# Mutating a nanobody against a putative pre-16S rRNA nuclease

Target, a bacterial putative pre-16S rRNA nuclease: MRRIIGIDFGLSKVGVAISDPSGIISMPLEVIRYKEQKDLVKSLKKIALEKNVKTLVIGYPLNMNYKENNMTEIIDKFKIIMEKNDFEIYLEDERLSSEYAKKIMRQQNIKTGKNKEMVDVLAASIILQTYLDRKK

Starting nanobody, numbered sequentially along the chain: QVQLVESGGGLVQAGGTLKLSCAASGSTFPFYRMAWYRQAPGKQRELVASIFLDRMIYYADSVKGRFTISKDNAENTLYLRMNSLKPEDTAVYYCKAESLGPGGLESYWGQGTQVTVSS

This is the structural model for those sequences.
Amino acid sequence: MRRIIGIDFGLSKVGVAISDPSGIISMPLEVIRYKEQKDLVKSLKKIALEKNVKTLVIGYPLNMNYKENNMTEIIDKFKIIMEKNDFEIYLEDERLSSEYAKKIMRQQNIKTGKNKEMVDVLAASIILQTYLDRKK
Amino acid sequence: QVQLVESGGGLVQAGGTLKLSCAASGSTFPFYRMAWYRQAPGKQRELVASIFLDRMIYYADSVKGRFTISKDNAENTLYLRMNSLKPEDTAVYYCKAESLGPGGLESYWGQGTQVTVSS
Repeated sequence: MRRIIGIDFGLSKVGVAISDPSGIISMPLEVIRYKEQKDLVKSLKKIALEKNVKTLVIGYPLNMNYKENNMTEIIDKFKIIMEKNDFEIYLEDERLSSEYAKKIMRQQNIKTGKNKEMVDVLAASIILQTYLDRKK
Repeated sequence: QVQLVESGGGLVQAGGTLKLSCAASGSTFPFYRMAWYRQAPGKQRELVASIFLDRMIYYADSVKGRFTISKDNAENTLYLRMNSLKPEDTAVYYCKAESLGPGGLESYWGQGTQVTVSS
């Protein structure tokens, strides 16, 4: 069964989650740090090959109150690039996932600086889990 | 040290009801996911039900409508109420918990509790 990757997209780092082999639950995987988009693409292609992944689920910040959302434009361009690299791309509403991640971080005091990467992978896992629950 | 202790298993007639409990102790961090798995003799361990972020609930198709997962955050205890039990539900039931702590992502398993459903 082909696994699915979830992505919490960022300008210098991305959180990565992966589905279990049955495609039911999301699991945190890693954070990819990068400077140039080509390096991010290369890193994702390596992980996808190792894990037999063709589908990426990317968090998409749908905030209608702020029409000048530069992040959605960047994600749209990233989607096109990944599609040209033979990935199937789905966008998932990040608003709900971000609120859940913030709630957990407050409850656990994870923002003490030592666990920022874990916050990113948890956000990616929430994004992916939301997609998996909706798709079933 | 985090410990998960399952209880509430036993022998029951088909059509019966059991309520499993998983008491968590020793955790300094909340669990973002808790789940019940089961393993029948000669089979792989399978996911039965899961609660993610206290809101996103999953049930395996084989138990949907018969089993109810719930969590008591004050007691840090996970429950599985099992109604209309069938011989096919016979398995060791395991509790799993996942947390995000200073050392990273951690998962914990209980030792399991036996459920036997006689025909």

All structures and outcomes here were computed from models of the binding interface, and none was measured.

1. The first parent, meaning the best design so far, was the starting nanobody. R33G removed a CDR1 arginine that lay against target I25 and hydrogen-bonded to target Q129. The variant ranked far lower, and no reliable complex could be modelled. Arginine offers both a long aliphatic stem and a polar tip, and glycine probably failed by supplying neither.

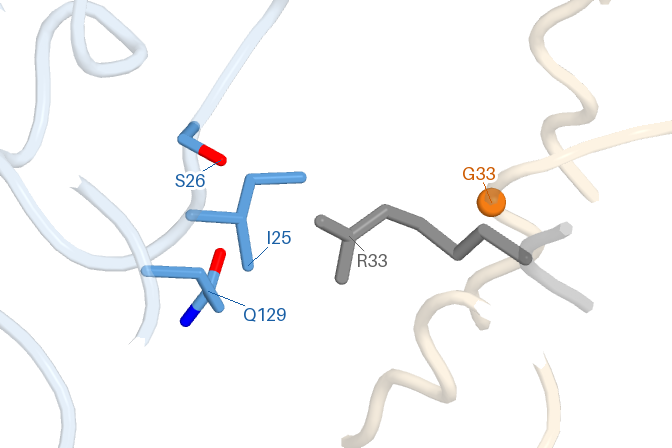
R33G near target I25, S26 and Q129, with the old side chain in gray, the new one in orange and target residues in blue. Each close-up shows one of several predicted models, with close polar atoms joined by dashes; only those that persist from model to model count as bonds in the text.

2. Y58V replaced a CDR2 tyrosine that rested on target I24. Predicted affinity decreased sharply, and the binding mode became uncertain. Valine is hydrophobic too, but it may have been too short to cover this loop isoleucine as the ring had.

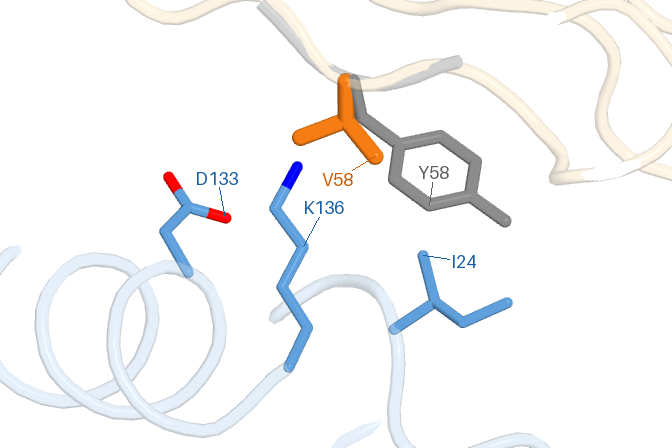
Y58V overlaid on the parent's pose, with target I24, D133 and K136.

3. F52A cut back a CDR2 phenylalanine that contacted I126 and Q129 on a target helix. It underperformed badly in silico and gave no dependable pose. A methyl group would probably leave bare much of the helix surface that the ring had buried.

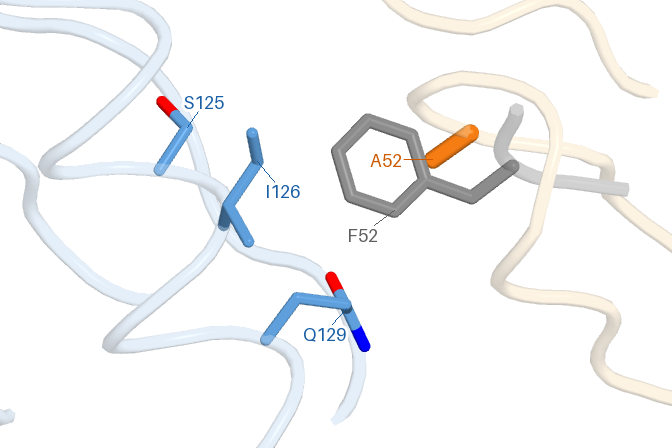
F52A beside target S125, I126 and Q129.

4. P30V changed a CDR1 proline that leaned on target Q108. The mutation was expected to hurt greatly, and the nanobody could not be placed with confidence. The lone original contact does not explain so large an effect. Valine may have given up proline's restraint on the loop without adding enough packing in return.

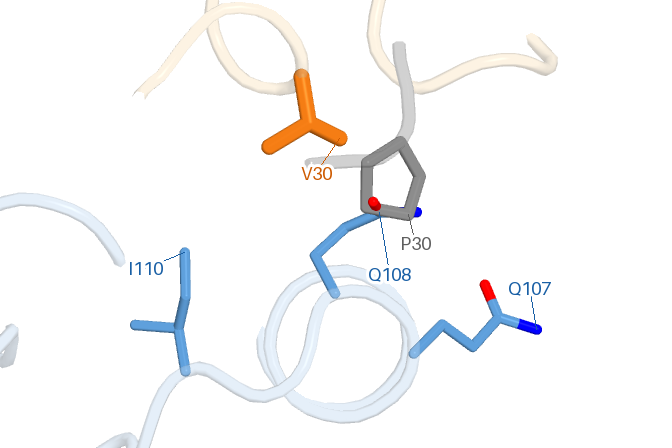
P30V with target Q107, Q108 and I110.

5. M56R exchanged a CDR2 methionine that lay across target Q129, T130 and D133. The variant ranked lower and had no trustworthy pose. Although an arginine could in principle pair with D133, the neutral, flexible methionine apparently suited this stretch of helix better.

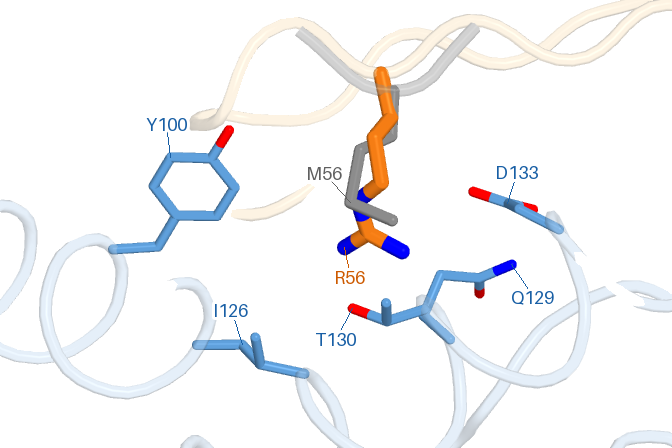
M56R superimposed on the parent's pose, with target Y100, I126, Q129, T130 and D133.

6. Y32G+Y58F altered two binder tyrosines: Y32 in CDR1, which touched target L122, and Y58, which touched target I24. Predicted affinity fell steeply, with no convincing complex. Deleting a whole ring is a harsher change than deleting a hydroxyl, so Y32G was the likelier cause, but the pair could not separate the two effects.

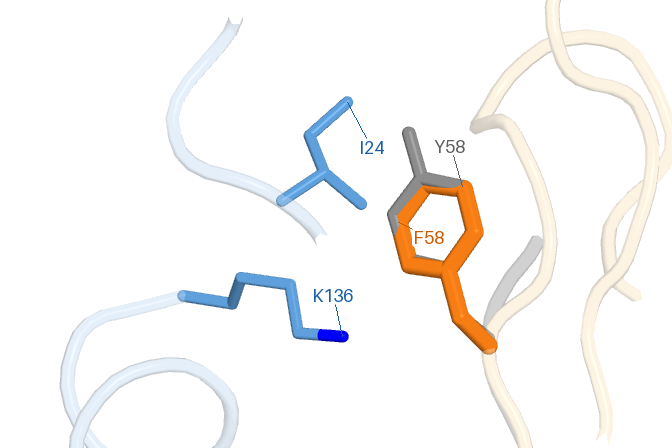
The Y58F mutation of this pair, with target I24 and K136.

7. F52Q put an amide in place of the binder ring that sat on target I126 and Q129. This variant ranked far below the parent, and its pose was unresolved. Glutamine has more reach than alanine, yet fared poorly too, suggesting that the site needed a broad nonpolar surface.

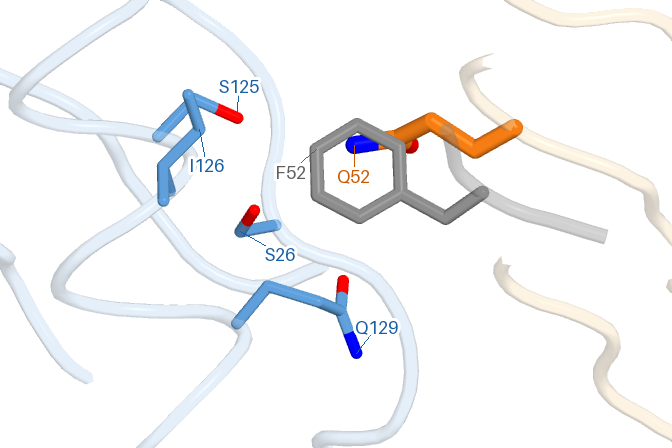
F52Q among target S26, S125, I126 and Q129.

8. R33S+L100W replaced the binder arginine that met target I25 and Q129, along with a CDR3 leucine that touched target M118. The pair underperformed by a wide margin in silico and yielded no reliable structure of the complex. Given the result for R33G, losing the arginine may have been enough. The effect of the tryptophan alone remained unknown.

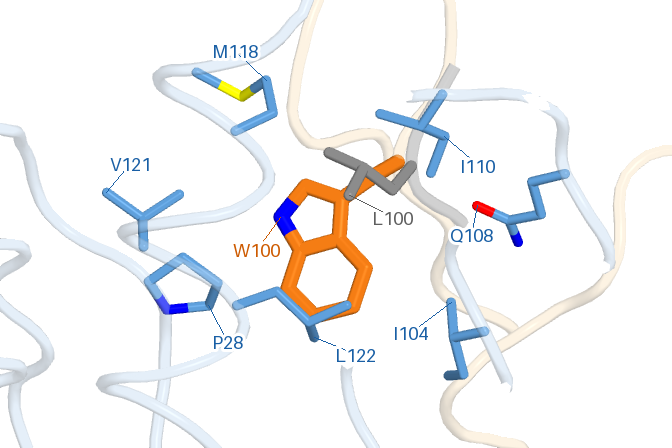
The L100W mutation laid onto the parent's pose, with target residues including P28, M118, V121 and L122.

9. L53V shortened a CDR2 leucine that contacted target Y100, I104 and I126. The variant ranked higher and became the parent. Valine kept those contacts, added target L122 and formed a backbone hydrogen bond to target Y100. Binder F52 also reached L122 and framework L47 met target I25, although binder R33 lost its hydrogen bond to Q129. The compact, branched side chain may have let CDR2 settle more snugly against the helices.

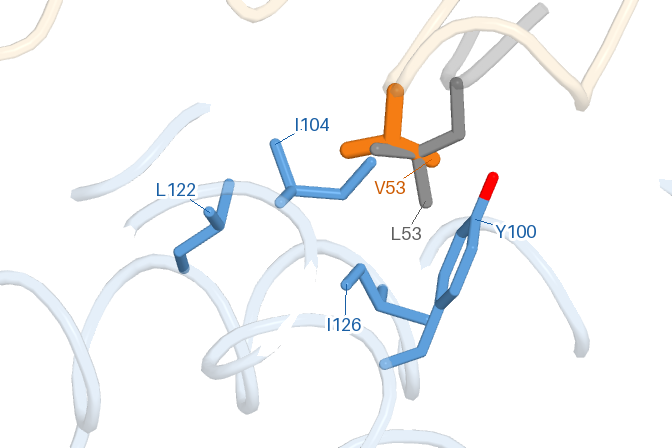
L53V with target Y100, I104, L122 and I126.

10. E98F replaced a CDR3 glutamate that had no persistent contact with the target. Predicted affinity increased, and the mutation was carried forward with L53V. The new ring only grazed target I25. Binder R33 regained its hydrogen bond to Q129, while binder L47 lost its packing on I25 and binder V53 its packing on target Y100. So light a new contact hardly explains the gain. Removing a charge near a hydrophobic loop, or repositioning R33, may have contributed.

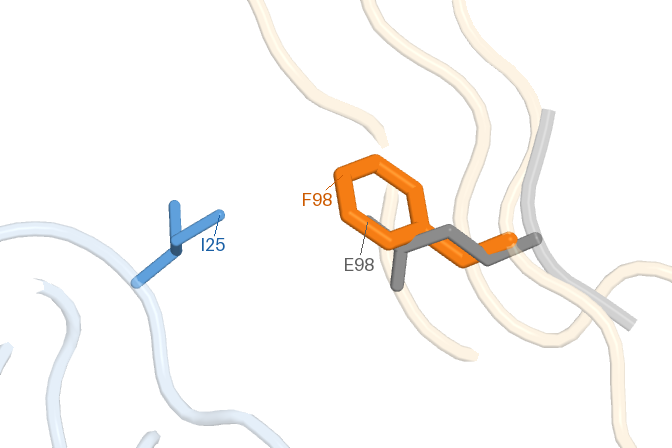
E98F next to target I25.

11. T28I+P30F changed two CDR1 residues. T28 made no lasting target contact, and P30 in this parent touched target Q108 and I110. The pair outperformed the parent in silico, and both mutations were kept. Binder I28 still had no stable contact, but F30 spread across target I104, M105, Q108, I110, M118 and L122. Binder V53 again packed on target Y100, with a backbone hydrogen bond to it, and binder L100 reached target V121. The ring probably filled a largely hydrophobic pocket that neither proline nor valine could span. That made P30F the likelier source of the gain, although neither mutation was tested alone.

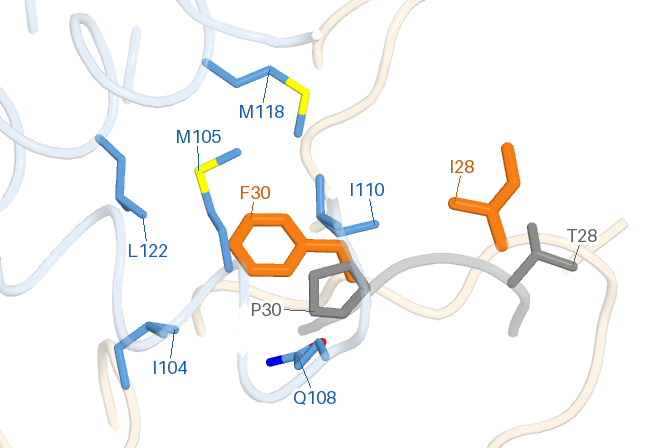
T28I+P30F with target I104, M105, Q108, I110, M118 and L122.

12. L105V trimmed a CDR3 leucine lying on P28 and L29 of a target strand. The ranking was essentially unchanged, so the parent was retained. Valine held on to P28 but no longer reached L29, which suggested that the L29 contact contributed little.

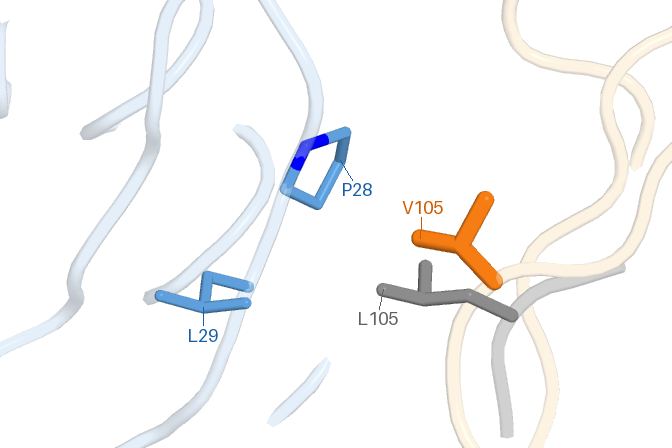
L105V alongside target P28 and L29.

13. S99Q lengthened a CDR3 serine that did not consistently touch the target. Predicted affinity stayed about level, and the mutation was not adopted. Glutamine found no steady partner either. Binder F30 lost target M105, F98 lost target I25, and F31 lost a backbone hydrogen bond to target Q108. These contacts were perhaps marginal, since their loss made no clear difference.

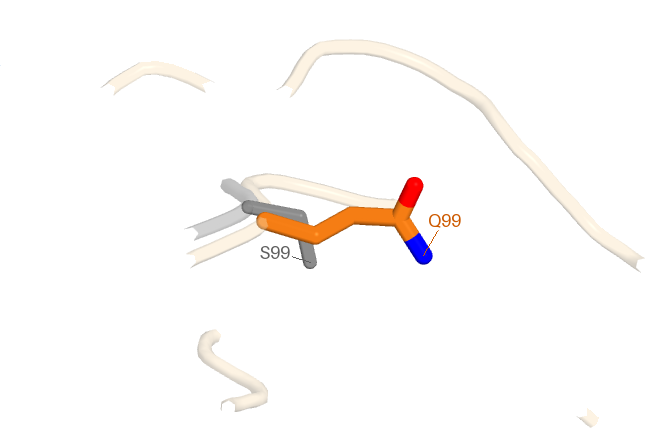
S99Q, with no target residue close enough to be drawn.

14. F52L substituted leucine for the binder ring, which by now covered target L122, S125, I126 and Q129. The change was expected to hurt, and the parent stayed. Leucine retained only Q129. Binder R33 gained a hydrogen bond to target S26, while binder F31 lost its backbone bond to Q108. Taken with F52A and F52Q, this implied that hydrophobicity alone was insufficient and that the ring's breadth and flat shape mattered.

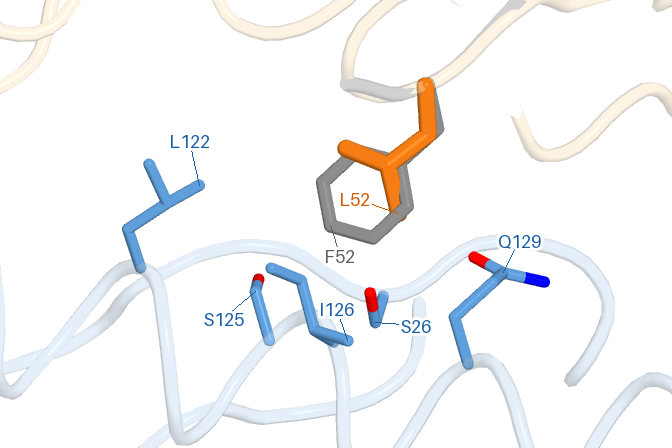
F52L with target S26, L122, S125, I126 and Q129.

15. V53Y enlarged the binder valine that packed on target Y100, L122 and I126 and made a backbone hydrogen bond to Y100. The variant performed on a par with the parent in silico and was not carried forward. Tyrosine left L122 and I126, packed on target Y100, I104, Q107 and Q108, and hydrogen-bonded to both glutamines. Binder D54 took up hydrogen bonding to Y100 and binder R33 bonded to S26, but the F30–M105, F31–Q108 and F52–Q129 binder–target contacts disappeared. Gains and losses apparently cancelled, so small size was not a strict requirement here.

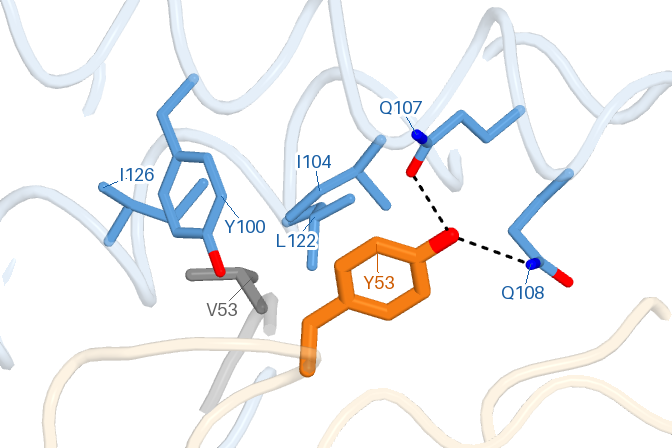
V53Y with target Y100, I104, Q107, Q108, L122 and I126.

16. Y32S replaced the CDR1 tyrosine that in this parent lay on target P28 and L122. It ranked far lower and was discarded. Serine made only a glancing contact with L122, and binder F30 lost its packing on that residue as well. The tyrosine probably both covered this nonpolar surface and supported its neighbor. The result also fitted the suspicion about Y32G in variant 6.

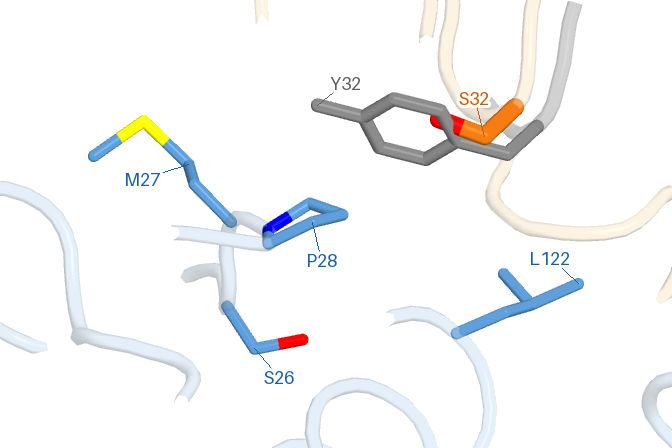
Y32S near target S26, M27, P28 and L122.

The best design was variant 11, which carried T28I+P30F+L53V+E98F. It ranked far higher than the starting nanobody, and its interface was predicted with confidence.

Final nanobody: QVQLVESGGGLVQAGGTLKLSCAASGSIFFFYRMAWYRQAPGKQRELVASIFVDRMIYYADSVKGRFTISKDNAENTLYLRMNSLKPEDTAVYYCKAFSLGPGGLESYWGQGTQVTVSS

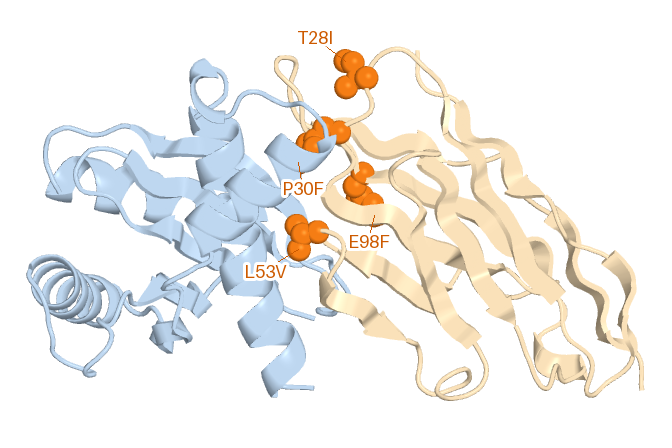
The final complex, with the target in pale blue, the binder in pale orange and the side chains that differ from the start as orange spheres.

For this target, the predictions favor broad aromatic side chains over the hydrophobic surface around its L122. Binder F52 covered target L122, S125, I126 and Q129, and binder Y32 bridged target P28 and L122. Binder F30, introduced together with I28, occupied the pocket lined by target I104, M105, I110, M118 and L122. At the target's I24–I25 loop, the models favor keeping R33, which combined packing with hydrogen bonds to Q129 and the S26 backbone. They also favor tyrosine over valine at binder position 58 and phenylalanine over glutamate at 98.

Binder position 53 did better with valine than with leucine and also accepted tyrosine, while 56 did better with methionine than with arginine. Positions 99 and 105 tolerated the one substitution tried at each. The changes the predictions argue against are shrinking Y32, R33, F52 or Y58, making position 52 polar, placing valine at 30 and bringing a positive charge to 56.